# Editing a nanobody against a MaoC-like protein

The target was a MaoC-like domain-containing protein from Pseudoalteromonas: MILENIVFEEIEIGLNVSVARTVKTSDVIGFAALTGDYNPVHLNEEYAKNTRFHGVVAHGMWTASHISALIGTQLPGPGSIYLSQELKFVAPVMIGDVITTKVTVIDKDFEHGFVTLDCQCTNQNKEEVVFGIATILAPKEKQFIEVIEPTVKVYDKIS

The starting binder was a nanobody (VHH): QVQLVESGGGLVQAGGSLRLSCAASGAISDFHLMTWFRQAPGKEREFVAAVRPRIDRKTYLPSVKGRFTISRDNAKNTVYLQMSSLKPEDTAVYYCGGLRYTSDSGSTLTRYWGQGTQVTVSS

Folding the sequences together gives this model.
Amino acid sequence: MILENIVFEEIEIGLNVSVARTVKTSDVIGFAALTGDYNPVHLNEEYAKNTRFHGVVAHGMWTASHISALIGTQLPGPGSIYLSQELKFVAPVMIGDVITTKVTVIDKDFEHGFVTLDCQCTNQNKEEVVFGIATILAPKEKQFIEVIEPTVKVYDKIS
Amino acid sequence: QVQLVESGGGLVQAGGSLRLSCAASGAISDFHLMTWFRQAPGKEREFVAAVRPRIDRKTYLPSVKGRFTISRDNAKNTVYLQMSSLKPEDTAVYYCGGLRYTSDSGSTLTRYWGQGTQVTVSS
Repeated sequence: MILENIVFEEIEIGLNVSVARTVKTSDVIGFAALTGDYNPVHLNEEYAKNTRFHGVVAHGMWTASHISALIGTQLPGPGSIYLSQELKFVAPVMIGDVITTKVTVIDKDFEHGFVTLDCQCTNQNKEEVVFGIATILAPKEKQFIEVIEPTVKVYDKIS
Repeated sequence: QVQLVESGGGLVQAGGSLRLSCAASGAISDFHLMTWFRQAPGKEREFVAAVRPRIDRKTYLPSVKGRFTISRDNAKNTVYLQMSSLKPEDTAVYYCGGLRYTSDSGSTLTRYWGQGTQVTVSS
């Protein structure tokens, strides 16, 4: 597939992109394996049943990581430099939830070439589960880059 | 517990004006960001305007720039959206949002939303 970036001069206030994903068990296991976050609340159903969540929950950072995916691939896309991110985790995310992540341009700094993004993750009930603010150095040069989506197989070895 | 309450919506003819108010139950000067979003029937919520109160920096959706003005009255803890030269495509529920650091349980970023106020512009 071809990624097209959006350079600073093309970025208008109000521009937005979003993505929706259903949370899968393999996402949670894969994130744990990749990051080393083996907190049993994410991986062990028996343990998680006895928490305030009454079941396994996805890592808050897995949910929030989709903000980075939108920024890096779509708005502004390739050539973006991720400068800062404020985040708040406001509700648990469960396997089977449908999470919509949306970023919206709310400010531009013409002196430094910065773009400020309002960031939001909502569930299937339109409830915010994550919100935040990102500051991005926008790309200066237009790019069209072919990418190949990587494939990963996840095996559950809990036994 | 900060609350945001919008008012000032209503029915207006194209070319007309309305002033929306967003009353906060706490000081608006403590907010990092105050925003207006809108949602038309069958569409997703759309950014309209923002102000960063501490530095008085204002931003606007291009289609409303020059017609809408965001402002604030710190004494009344209120943010306004003055809308003029209204068009039928401005018809939506308008939501006030606020982003604030709270100290009730440490420095915690908190987002507040109002319940919305309906604006209807007839042609």

The site lay mostly on the target's strands. It offered hydrophobic surface at Ile13, Ile106, Phe131 and Ile133, among acidic residues such as Glu86, Asp107, Asp118 and Glu128 and basic ones such as Lys88 and Lys102. The nanobody met it mainly with its CDR2 and CDR3 loops and part of its framework. Numbering runs sequentially along each chain and follows no antibody scheme.

All structures and changes in binding described here were predicted, and none was measured. Each design was made from and compared with the current lead, initially the starting nanobody.

## Tyrosine 101 to arginine

The first design changed tyrosine 101 to arginine in CDR3, where the tyrosine had hydrogen-bonded to target Glu86. Predicted binding was essentially unchanged, and the edit was not kept. Arg101 formed a salt bridge with Glu86, while binder Thr108 lost contact with target Lys88. The new charge pair may have gained little over the old hydrogen bond, since charged groups must shed water to meet.

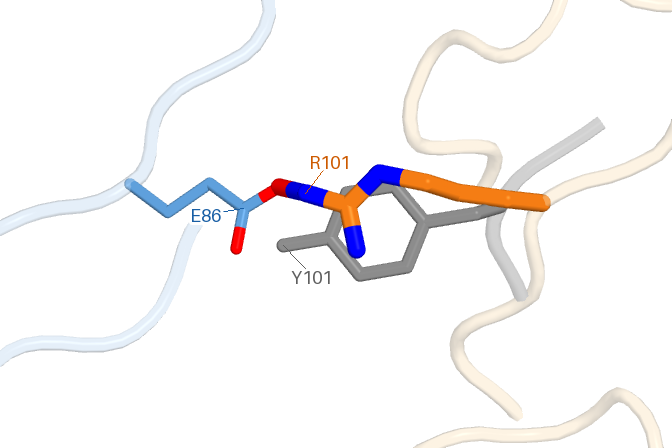
Tyrosine 101 to arginine beside target Glu86, with the old side chain gray, the new one orange and the target residue blue. Here and below, any dashes link polar atoms that lie close in one sampled model; the text counts only contacts that most of the models share.

## Arginine 52 to leucine and tyrosine 101 to leucine

Leucine replaced both Arg52 in CDR2, which had made a salt bridge with target Asp107 and a hydrogen bond to target Thr116, and Tyr101, the partner of target Glu86. The design ranked about level with the current lead, which stayed. Leu52 rested against Asp107, and Leu101 found no lasting partner. Elsewhere some contacts faded, while binder Thr59 and Leu109 gained packing. Neither original side chain seemed essential, although that packing may have offset a loss.

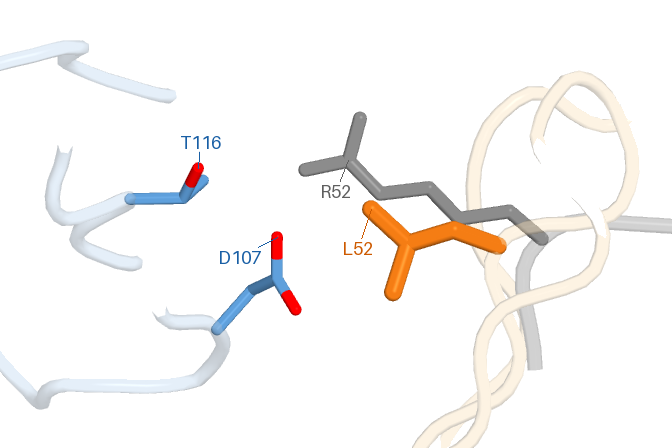
Arginine 52 to leucine, with target Asp107 and Thr116.

## Threonine 59 to valine

Thr59 in CDR2, here changed to valine, had hydrogen-bonded to the backbone of target Ile106 and touched target Asp107. Predicted affinity hardly moved, and threonine was retained. Valine has a similar shape but no hydroxyl, so it lost the hydrogen bond while packing against target Ile13 and Asp107. The hydrophobic contact plausibly made up for the polar one.

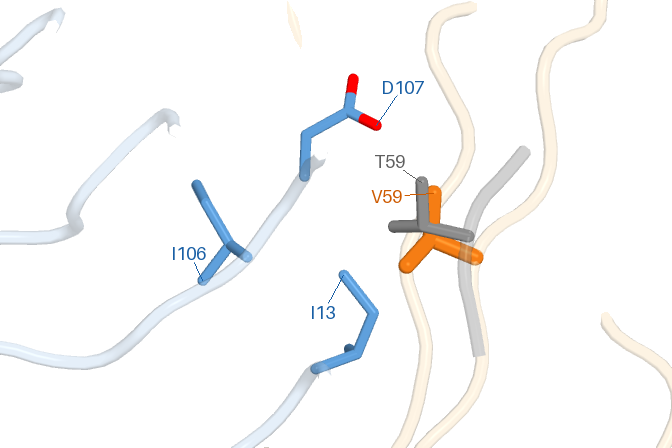
Threonine 59 to valine, with target Ile13, Ile106 and Asp107.

## Leucine 33 to isoleucine and leucine 109 to glycine

Leu33 in CDR1 had only grazed target Ile106 and Ile133. Leu109 in CDR3 had lain against target Phe131 and made a backbone hydrogen bond to target Lys88. Changing them to isoleucine and glycine was predicted to impair binding severely, and the design was dropped. No reliable bound arrangement emerged. Glycine removes a side chain and loosens the backbone, which could have unsettled CDR3, but this design did not separate the edits.

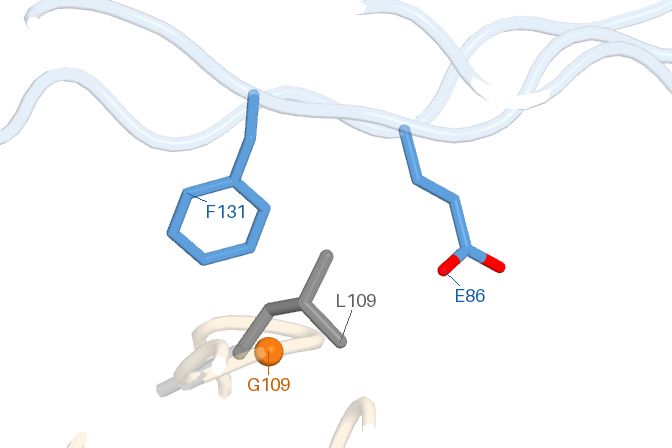
Leucine 109 to glycine, laid onto the earlier design's pose, with target Glu86 and Phe131.

## Arginine 52 to valine and arginine 57 to tyrosine

Both of these CDR2 arginines had formed salt bridges with target Asp107, and Arg57 had also hydrogen-bonded to the backbone of target Lys108. With valine and tyrosine in their places, the design ranked far lower and was discarded. It could not be placed on the target with confidence. Since leucine had been tolerated at 52, the trouble may have been the loss of Arg57 or of both charges together, though valine itself could also have fitted poorly.

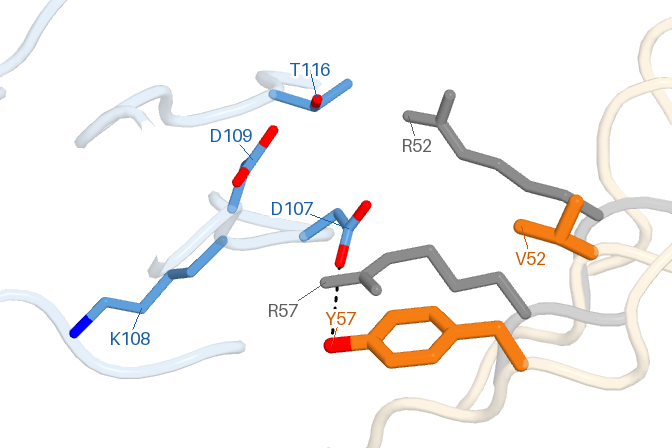
Arginine 52 to valine and arginine 57 to tyrosine, with target Asp107, Lys108, Asp109 and Thr116.

## Leucine 109 to aspartate

This design changed only binder Leu109, the partner of target Lys88 and Phe131, to aspartate. It was predicted to bind worse, so leucine stayed. The aspartate merely brushed Lys88, and binder Tyr101 lost its hydrogen bond to target Glu86. A short, charged side chain was probably a poor substitute for leucine against an aromatic ring, and the nearby lysine supplied no salt bridge in return.

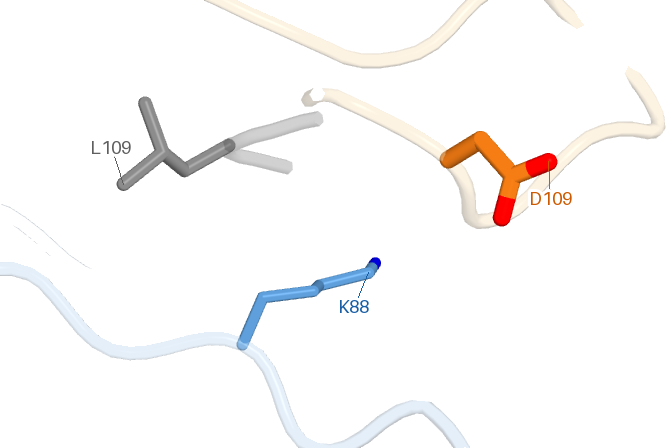
Leucine 109 to aspartate near target Lys88, with the old binder laid onto the new pose.

## Threonine 108 to aspartate and arginine 111 to leucine

In CDR3, Thr108 had touched target Lys88, while Arg111 had formed salt bridges with target Asp118 and Glu128 and leaned on Phe131. Predicted affinity decreased sharply when they became aspartate and leucine, and neither edit was kept. The binding pose was uncertain. Leucine cannot pair with acidic groups, which offered a likely explanation, although the aspartate may have contributed.

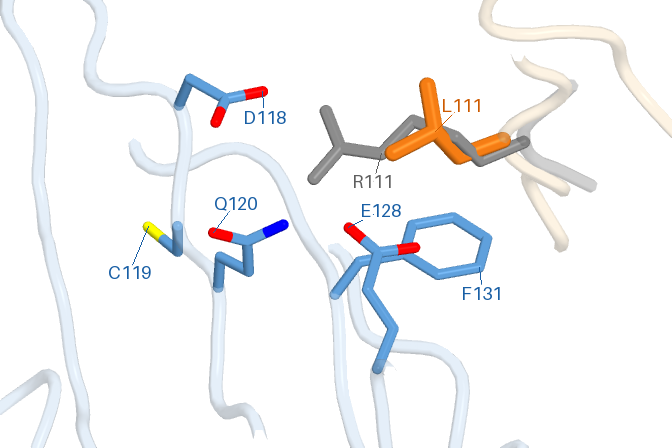
Arginine 111 to leucine, laid onto the earlier design's pose, with target Asp118, Glu128 and Phe131.

## Tyrosine 101 to arginine and leucine 109 to glutamate

Arginine again replaced binder Tyr101 beside target Glu86, and glutamate replaced binder Leu109 beside target Lys88 and Phe131. Predicted binding was reduced, leaving the current lead in place. There was no dependable pose to inspect. Because Arg101 alone had been neutral, suspicion fell on the glutamate, in keeping with the result for aspartate at that position.

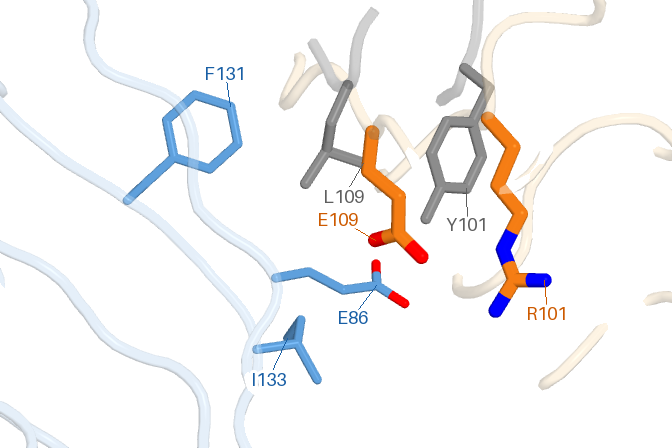
Tyrosine 101 to arginine and leucine 109 to glutamate, with target Glu86, Phe131 and Ile133.

## Threonine 110 to glutamine

Thr110 in CDR3 had made only glancing contact with target Lys88 and Phe131. Changing it to glutamine left predicted binding about the same, and the edit was not carried forward. Gln110 only skimmed Phe131, suggesting that neither side chain contributed much to the interface.

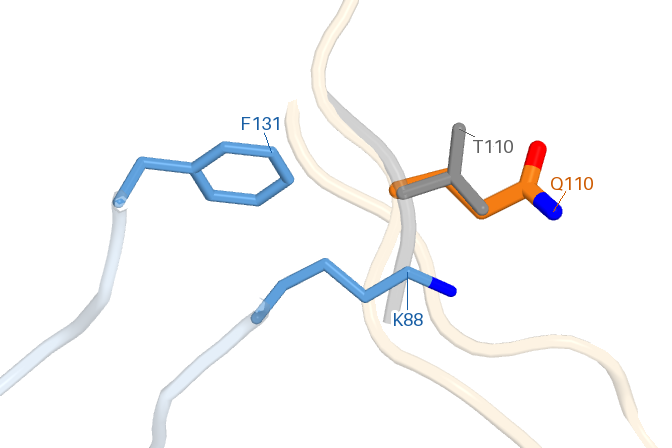
Threonine 110 to glutamine, with target Lys88 and Phe131.

## Threonine 108 to isoleucine and arginine 111 to asparagine

Binder Thr108, next to target Lys88, became isoleucine, and binder Arg111, paired with target Asp118 and Glu128, became asparagine. The design was predicted to bind far worse and was set aside. Its position on the target was unresolved. Asparagine is polar but short and uncharged, so it probably could not stand in for arginine, though the isoleucine's share remained unknown.

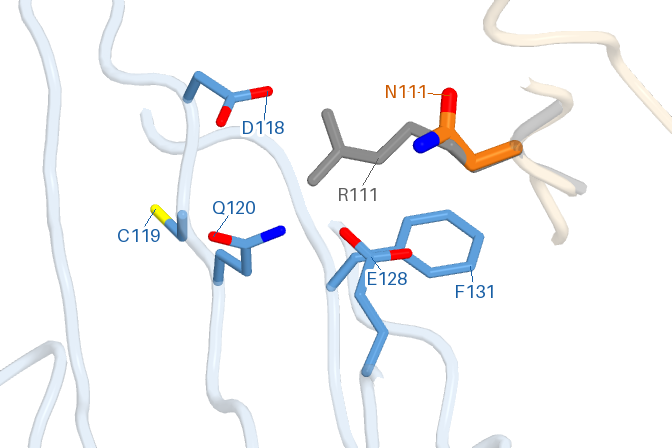
Arginine 111 to asparagine, laid onto the earlier design's pose, with target Asp118, Glu128 and Phe131.

## Leucine 99 to phenylalanine and threonine 108 to arginine

Leu99 in CDR3 had packed against target Phe131 and Ile133, and binder Thr108 against target Lys88. Changing them to phenylalanine and arginine was predicted to improve binding, and this design became the current lead. Phe99 kept the leucine's partners and also reached target Asp118 and Gly132. Arg108 had no persistent contact, and binder Arg57 lost its packing with target Asp107 and its hydrogen bond to target Lys108. Broader coverage by the aromatic ring seemed the likelier source of the gain, but neither edit was tested alone.

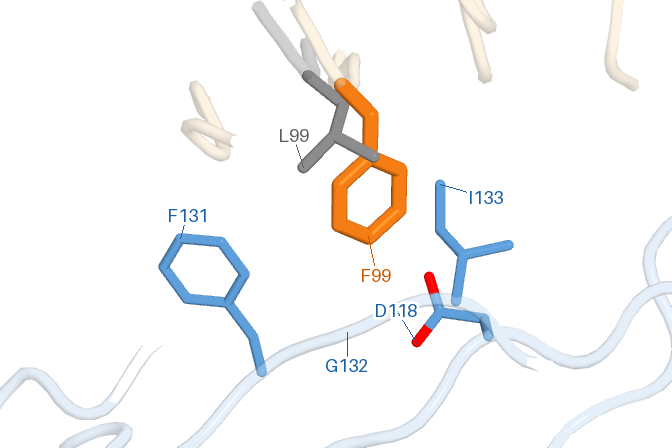
Leucine 99 to phenylalanine, with target Asp118, Phe131, Gly132 and Ile133.

## Leucine 33 to isoleucine

Leucine 33 to isoleucine was now tried alone, at the CDR1 position that had just reached target Ile106 and Ile133. Predicted affinity increased greatly, and the edit joined the current lead. Ile33 packed against Ile106, and binder Arg52 gained packing with target Asp107. Isoleucine branches closer to the backbone than leucine, which may have fitted this hydrophobic spot better. The result also pointed to Gly109 as the problem in the earlier pairing, although the surrounding sequence had since changed.

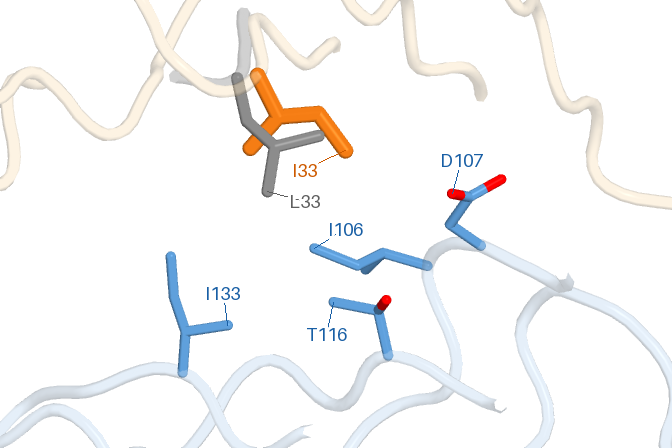
Leucine 33 to isoleucine, with target Ile106, Asp107, Thr116 and Ile133.

## Phenylalanine 99 to leucine and leucine 109 to tyrosine

Binder Phe99, which covered target Asp118 and Phe131 through Ile133, went back to leucine. Binder Leu109, by now against target Glu86, Phe131 and Ile133, became tyrosine. The design ranked far below the current lead and was dropped. No trustworthy pose was found. The reversal may have surrendered useful packing, and tyrosine may have been too bulky at 109, but the effects could not be separated.

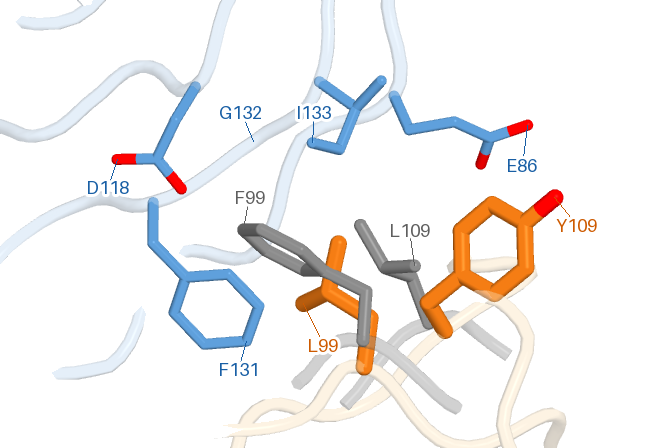
Phenylalanine 99 to leucine and leucine 109 to tyrosine, with target Glu86, Asp118, Phe131, Gly132 and Ile133.

## Arginine 111 to asparagine

Binder Arg111, still bridging target Asp118 and Glu128 and touching Phe131, was changed to asparagine by itself. Predicted binding was greatly reduced, so arginine stayed. Asn111 held no steady contact with the target, and binder Pro62, Phe99 and Tyr101 lost packing. New framework contacts, from Phe37 to target Asp118 and Arg45 to target Gln120, evidently did not compensate. This was the clearest sign that the acidic patch favored a long, positive side chain.

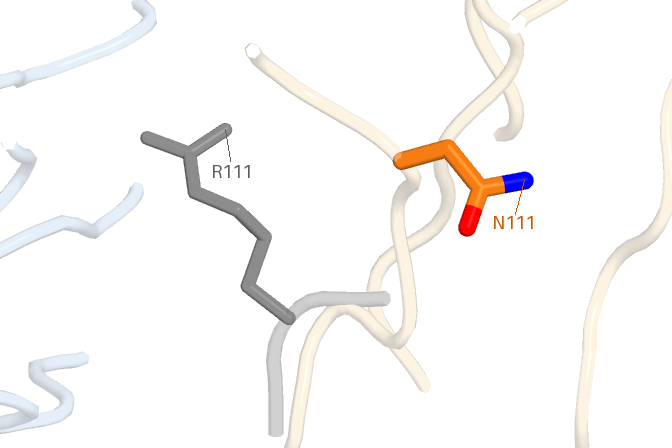
Arginine 111 to asparagine, with the old binder laid onto the new pose and no target residue near enough to draw.

## Arginine 57 to valine and arginine 111 to leucine

Binder Arg57 had paired with target Asp107 and touched target Asp109, while binder Arg111 had engaged target Asp118, Glu128 and Phe131. Substituting valine and leucine was predicted to impair binding heavily, and the current lead stood. The complex could not be modelled with confidence. Losing Arg111 might have been enough to explain this, so the design revealed little about Arg57 itself.

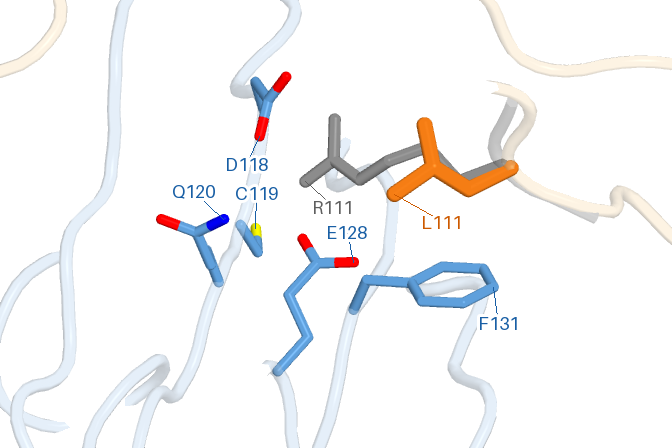
Arginine 111 to leucine, laid onto the earlier design's pose, near target Asp118, Glu128 and Phe131.

## Histidine 32 to tyrosine and tyrosine 101 to lysine

His32 in CDR1 had lightly touched target Ile133, and binder Tyr101 had rested against target Glu86. With tyrosine at 32 and lysine at 101, the design ranked higher and became the current lead. Tyr32 packed against Ile133, and Lys101 formed a salt bridge with Glu86. Binder Arg52 and Arg111 lost some contacts but kept their salt bridges. Arginine at 101 had made the same pairing without benefit, so the larger ring at 32 may have mattered more, though neither edit was isolated.

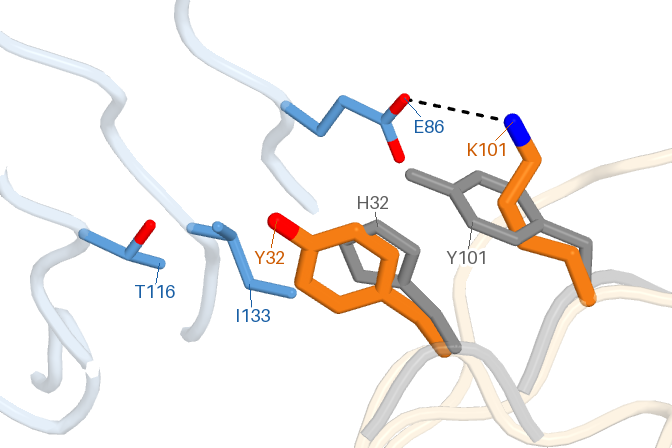
Histidine 32 to tyrosine and tyrosine 101 to lysine, with target Glu86, Thr116 and Ile133.

## The final design

That design was the best overall and was predicted to bind far better than the start, with a confidently modelled interface. It carried histidine 32 to tyrosine, leucine 33 to isoleucine, leucine 99 to phenylalanine, tyrosine 101 to lysine and threonine 108 to arginine.

Its sequence was: QVQLVESGGGLVQAGGSLRLSCAASGAISDFYIMTWFRQAPGKEREFVAAVRPRIDRKTYLPSVKGRFTISRDNAKNTVYLQMSSLKPEDTAVYYCGGFRKTSDSGSRLTRYWGQGTQVTVSS

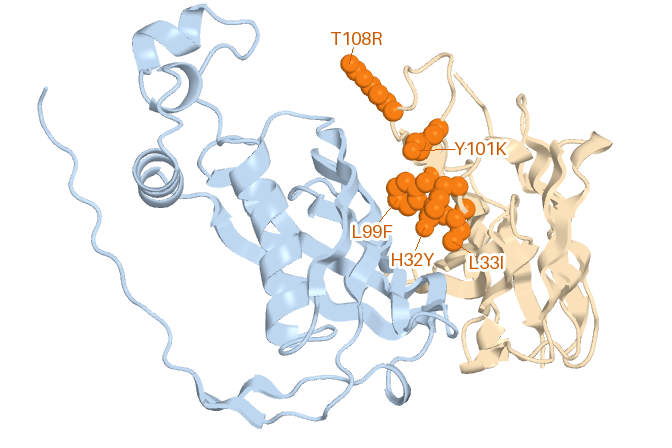
The whole final complex, with the target pale blue, the binder pale orange and side chains that differ from the start as orange spheres.

## What this target wants from a binder

The predictions favored close hydrophobic packing alongside positive charges facing the target's acids. For packing, they favored binder Ile33 against target Ile106 and binder Leu109 near target Phe131 and Ile133. Aromatic rings at binder positions 32 and 99 also appeared to suit the surface around Ile133, though each arrived with another edit. Framework Phe47 covered target Ile13, Gly14 and Ile106 but was never varied.

Among the charges, binder Arg111 facing target Asp118 and Glu128 had the strongest support. Keeping a CDR2 arginine near target Asp107 also seemed favored. Binder positions 59, 101 and 110 tolerated the substitutions tried, and a new salt bridge at 101 did not by itself raise predicted affinity. The predictions argued against replacing Arg111, removing Arg52 and Arg57 together, or putting an acid at binder position 109, and less directly against glycine or tyrosine there.